# Editing a minibinder against a BrnT family toxin

The target is a bacterial BrnT family toxin.

Target sequence: MDTIYLLRGATFRWHDDKARSNAEKHGVTFEEAAEVFFDPLGRSGDASRGDEERQFHMGRTCLGRSLLVVYVERSGSIRIISARSPTRVERKMYERS

Starting binder: QEVYEKDFSPEERDLYAKWFINKLRKRIGALKKVSDEELYKVFLELEKRFSKEGYKQFLKDVQ

Predicted complex (target, then binder):
Amino acid sequence: MDTIYLLRGATFRWHDDKARSNAEKHGVTFEEAAEVFFDPLGRSGDASRGDEERQFHMGRTCLGRSLLVVYVERSGSIRIISARSPTRVERKMYERS
Amino acid sequence: QEVYEKDFSPEERDLYAKWFINKLRKRIGALKKVSDEELYKVFLELEKRFSKEGYKQFLKDVQ
């Protein structure tokens, strides 16, 4: 089923199965992932595959962990698709901003 | 963890807070619907954690 998560006035959504598999695979909860959207130094970009519109946001959590979060914006909310630590190359892109 | 503490003039703090709020809204469309009051609370909660890097970027953005 879906989770609706409210953080700092913003609404986040995700499938519970995706959140569970993401935590098993990457060690990142989607609650943690939501935090990066409040990093003013974060970077967003296109993450679309084929006809599926997706975006990424790369930023830091409250505890300083760097994450790359793939998401879709729907009706003023953020649907989290996946979250993981950025690669070394991806981190350099964040730091060059 | 070291906390960055700077004595801001009221004007500097206001400008930095507005920059912080604007950065969030420009990056994430869903945050455009969040009120200034809510985002100001986020600024107060998080600015110390981002203070060194955030302040450097603020200065670059406003010159």

All structures and binding outcomes here are computed predictions, not measurements.

## 1. Mutant V42I

Binder Val42, in helix 3, rests against target Arg8 and Phe38. What does the slightly larger isoleucine do?

Result: Predicted affinity is lower, so the starting design remains the current lead. The mutant cannot be placed reliably, leaving crowding as only a guess.

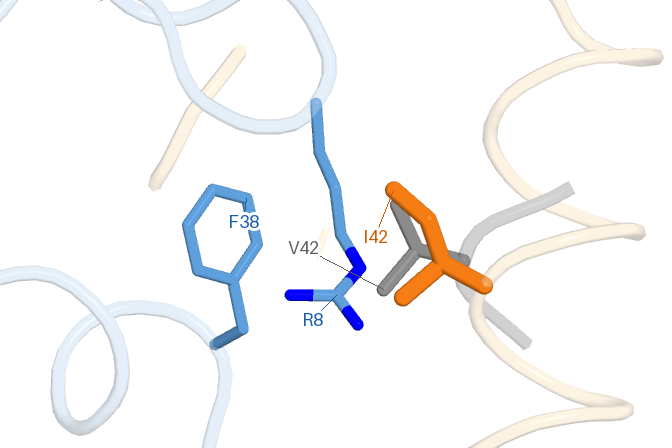
V42I beside target Arg8 and Phe38, with the old side chain gray, the new one orange and target residues blue. Only one of the repeated predictions is pictured each time, with dashes for its possible hydrogen bonds; the description keeps to bonds found in a majority of the models.

## 2. Mutant L24K

In helix 1, binder Leu24 contacts target Phe38 and Pro40. Can lysine take its place?

Result: The edit is expected to hurt badly and is dropped. No dependable pose emerges, but a charge probably suits these nonpolar neighbours poorly.

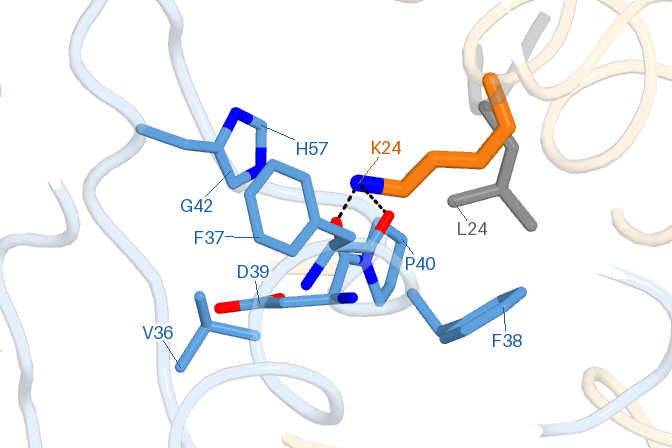
L24K with target residues including Phe37, Phe38 and Pro40.

## 3. Mutant R27N

Binder Arg27, in helix 1, hydrogen-bonds to the backbone of target Gly42. How does a short, neutral asparagine compare?

Result: Predicted affinity is much higher, and this mutant becomes the current lead. Asn27 keeps the bond, touches target His57 and bonds through its own backbone to target Ser44. The compact amide may let the chains fit more closely.

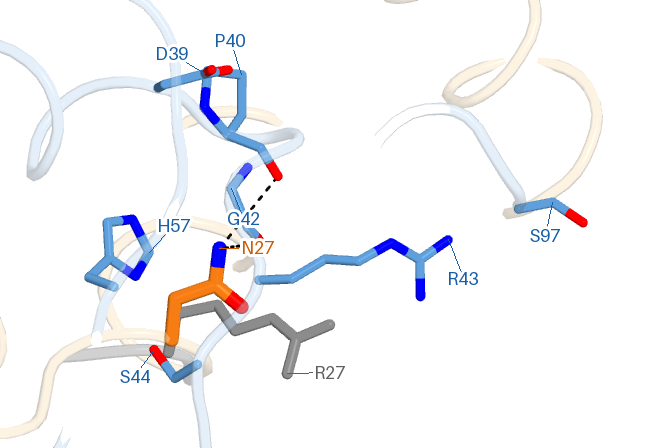
R27N near target Gly42, Ser44 and His57.

## 4. Mutant F50Y

Binder Phe50, in helix 3, lies against target Pro40. What follows from adding a hydroxyl?

Result: The edit is expected to help and joins the current lead. Tyr50 contacts target Asp39 and Pro40 and hydrogen-bonds to the backbone of target Arg60, plausibly anchoring the ring. Binder Asn27 also switches its bonding from target Gly42 to the Phe37 and Asp39 backbone.

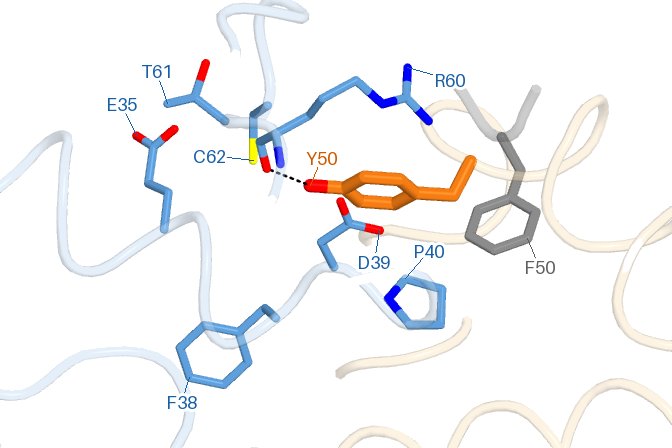
F50Y near target Asp39, Pro40 and Arg60.

## 5. Mutant R49V

Binder Arg49, in helix 3, touches target Cys62 and hydrogen-bonds to its backbone. How does valine fare?

Result: Predicted affinity rises, making R27N+R49V+F50Y the current lead. Val49 loses the bond but still touches Cys62. A small nonpolar group may cover this spot without the cost of immobilizing a long, charged chain.

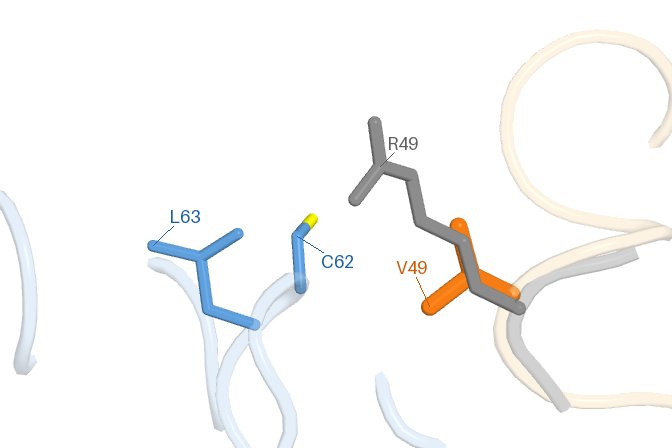
R49V beside target Cys62 and Leu63.

## 6. Mutant L31K

Binder Leu31, in helix 2, only grazes target Arg8, Gly9, Ala10 and Phe38. Does a switch to lysine matter?

Result: Predicted affinity falls sharply, so leucine stays. Lys31 makes no lasting target contact, and binder residues 28 to 30 lose contacts with target Ile78, Glu73 and Gly76. Leucine may hold this stretch in position.

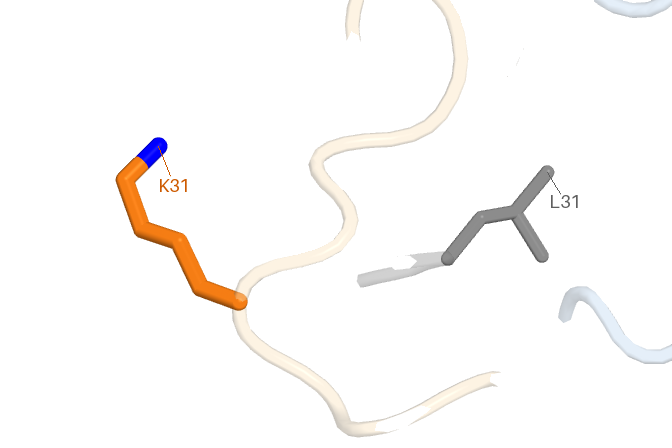
L31K with the old binder overlaid on the new pose and no target residue in drawing range.

## 7. Mutant E53D

Binder Glu53, in helix 3, brushes target Leu41. What if the acidic side chain is shortened?

Result: Predicted affinity is about the same, and the current lead stands. Asp53 only skims target Leu41 and Arg60, suggesting that neither acid contributes much.

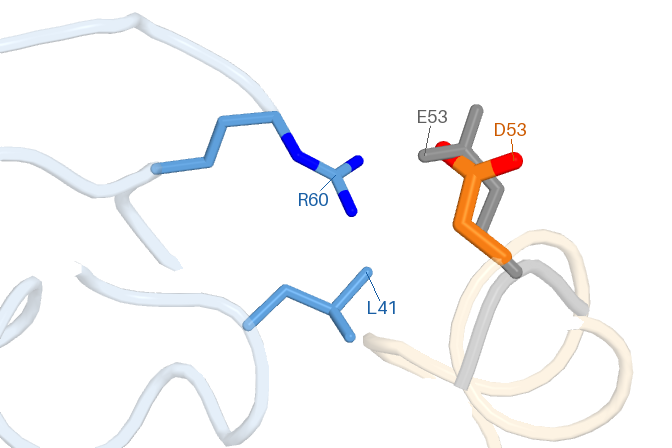
E53D near target Leu41 and Arg60.

## 8. Mutant I28V

From a binder loop, Ile28 nestles against target Ala10, Phe37, Phe38 and Ile78. What does trimming it to valine do?

Result: Little change in binding is expected, and isoleucine is retained. Val28 meets target Phe37, Tyr71 and Ile78, while binder Leu31 settles against target Phe38. The nonpolar contacts gained and lost seem to balance.

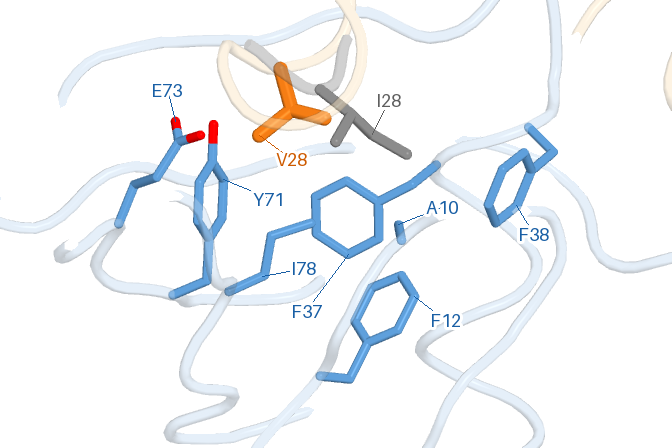
I28V among target Ala10, Phe37, Phe38, Tyr71 and Ile78.

## 9. Mutant E12V

Binder Glu12, in helix 1, has no consistent contact with the target. Does valine make a difference?

Result: Predicted affinity is essentially unchanged, and the edit is left out. Val12 also finds no regular partner, which likely explains the indifference.

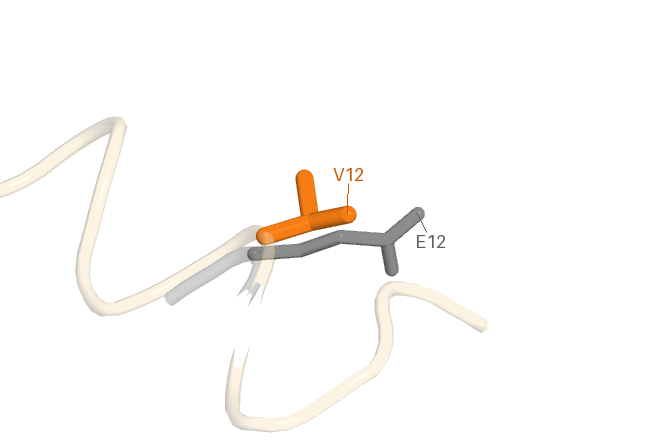
E12V, with no target residue near enough to draw.

## 10. Mutant Y50N

In the current lead, Tyr50 contacts target Phe38, Asp39, Pro40 and Arg60, bonding to the Arg60 backbone. Can asparagine fill this role?

Result: Predicted affinity is far lower, so tyrosine stays. Asn50 has no stable target contact, and binder Asn27 returns to its earlier bonding partners. Asparagine presumably lacks the reach and broad surface of either aromatic ring.

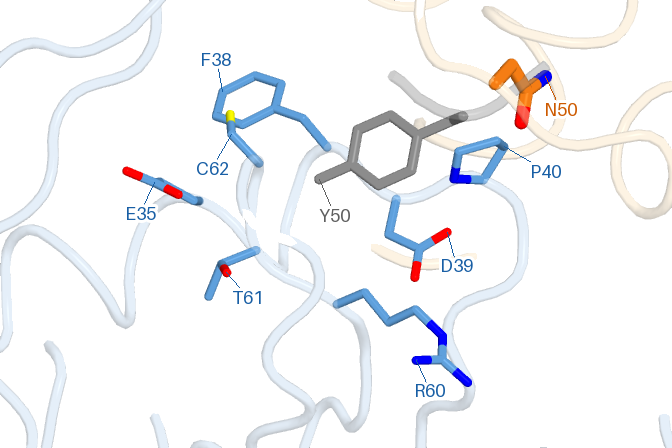
Y50N with target Phe38, Asp39, Pro40 and Arg60.

## 11. Mutant F20W

Binder Phe20, in helix 1, leans on target Pro40. How does a larger ring system compare?

Result: Tryptophan is expected to hurt greatly and is not kept. Trp20 still touches Pro40, so the contacts do not explain the drop.

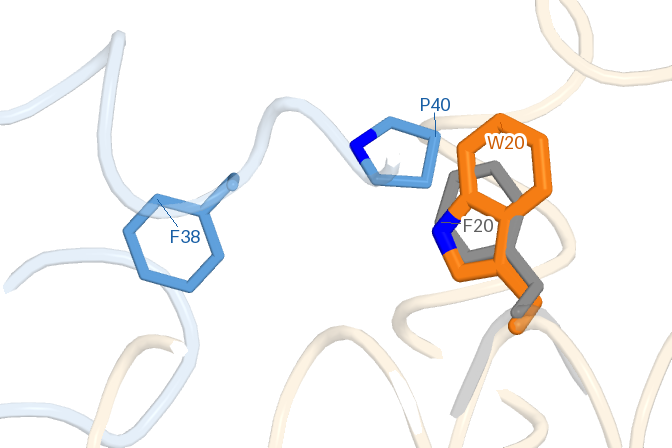
F20W beside target Phe38 and Pro40.

## 12. Mutant W19D

Binder Trp19, in helix 1, covers target Pro40 and Leu41. What happens with aspartate?

Result: A steep fall in predicted affinity leaves the current lead unchanged. The mutant's pose is uncertain, but a small acid is probably a poor replacement for a broad ring on this nonpolar patch.

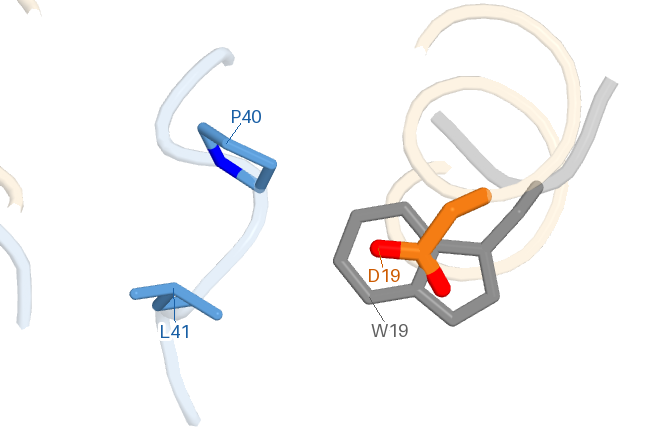
W19D beside target Pro40 and Leu41.

## 13. Mutant F20L

Binder Phe20 presents an aromatic face to target Pro40. Can leucine, smaller but still hydrophobic, substitute?

Result: Predicted affinity is much lower, and Phe20 remains. Leu20 keeps the Pro40 contact, so contacts again give no explanation. With both larger and smaller replacements disfavored, phenylalanine's exact shape may matter, perhaps within the binder's own fold.

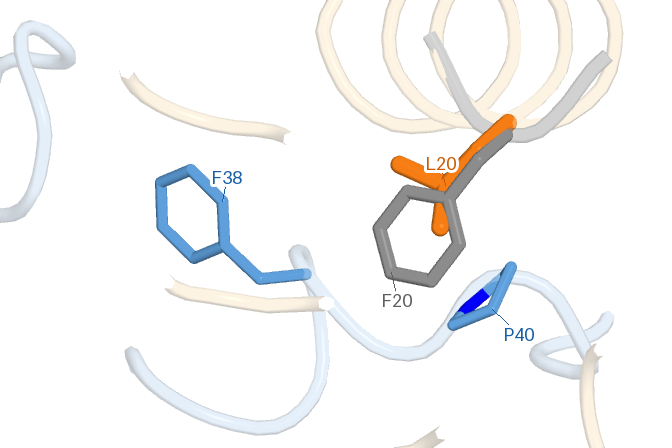
F20L beside target Phe38 and Pro40.

## 14. Mutant V34Y

Binder Val34, in a loop, lightly touches target Gly9. What does tyrosine's longer reach bring?

Result: The edit is expected to hurt and is discarded. Tyr34 rests on Gly9 and hydrogen-bonds to the target backbone at Arg8 and Ala10. However, binder Ile28 loses target Ala10 and Ile78, and binder Gly29 loses its bond to target Glu73. The ring may displace these neighbours.

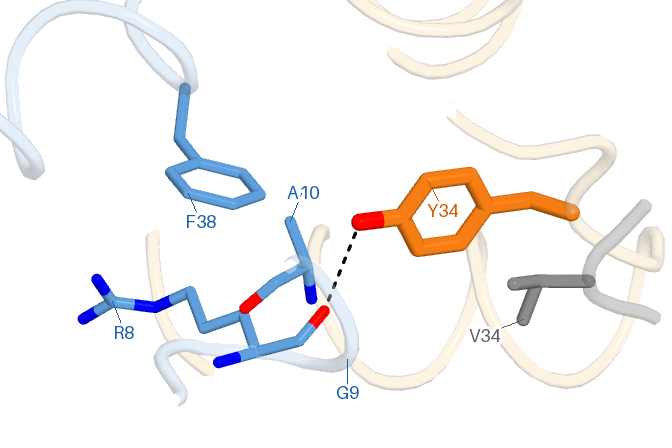
V34Y near target Arg8, Gly9, Ala10 and Phe38.

## 15. Mutant I28R

Binder Ile28 sits among target Ala10, Phe37, Phe38 and Ile78. How does arginine behave in this loop position?

Result: Predicted affinity drops greatly, so Ile28 stays. Arg28 touches target His57 and bonds to the target backbone at Phe37, Asp39 and Gly42, while binder Asn27 loses its His57 contact and its bonds to Phe37 and Asp39. Arginine appears to abandon the hydrophobic patch and take its neighbour's partners.

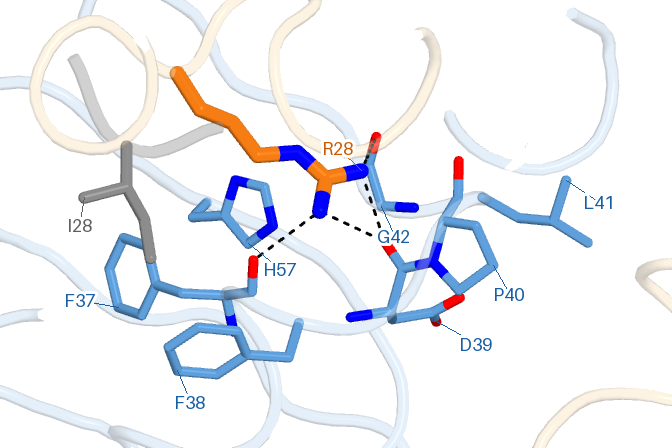
I28R with target Phe37, Asp39, Gly42 and His57.

## 16. Mutant G29H

Binder Gly29, in helix 2, hydrogen-bonds through its backbone to target Glu73. What does a histidine side chain change?

Result: Predicted affinity holds about level, and glycine is kept. His29 preserves the bond and also lies against Glu73. The backbone bond, available to either residue, may be why they perform alike.

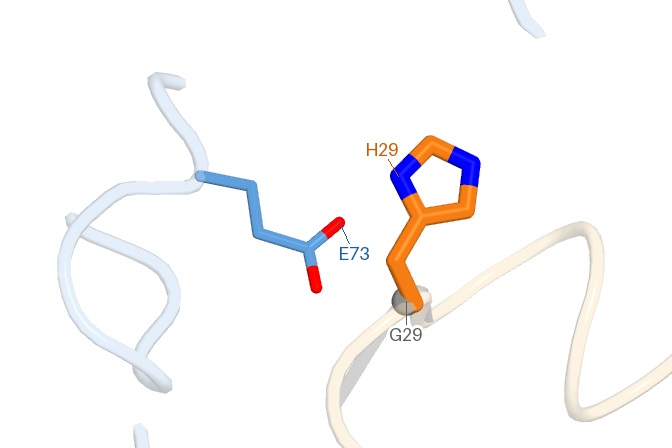
G29H beside target Glu73.

## The final design

The best design overall is R27N+R49V+F50Y, with a confidently modelled interface and far higher predicted affinity than the start.

Final binder: QEVYEKDFSPEERDLYAKWFINKLRKNIGALKKVSDEELYKVFLELEKVYSKEGYKQFLKDVQ

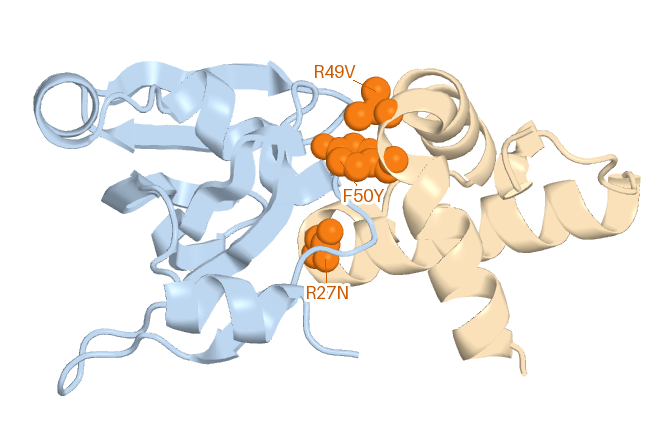
The final complex, with the target pale blue, the binder pale orange and side chains that differ from the start as orange spheres.

## What this target wants from a binder

The predictions favor hydrophobic cover for target Phe38, Pro40 and Leu41, supplied by binder Trp19, Phe20 and Leu24. Binder position 28 suits a branched nonpolar residue, isoleucine or valine, against target Phe37 and Ile78, probably supported by binder Leu31.

Hydrogen bonds to the target backbone are favored from a compact asparagine at binder position 27 and a tyrosine at 50. Valine is preferred over arginine at 49 and over isoleucine at 42. The final model also has a salt bridge from binder Glu45 to target Arg8, which no edit tests, and backbone bonds from binder Gly29 and Ala30 to target Glu73.

On the binder, the predictions argue against the charges tried at 19, 24, 28 and 31, resizing Phe20, removing the ring at 50 and placing tyrosine at 34. Positions 12, 29 and 53 tolerate the edits tried. As V34Y and I28R suggest, new hydrogen bonds may not repay the contacts they displace.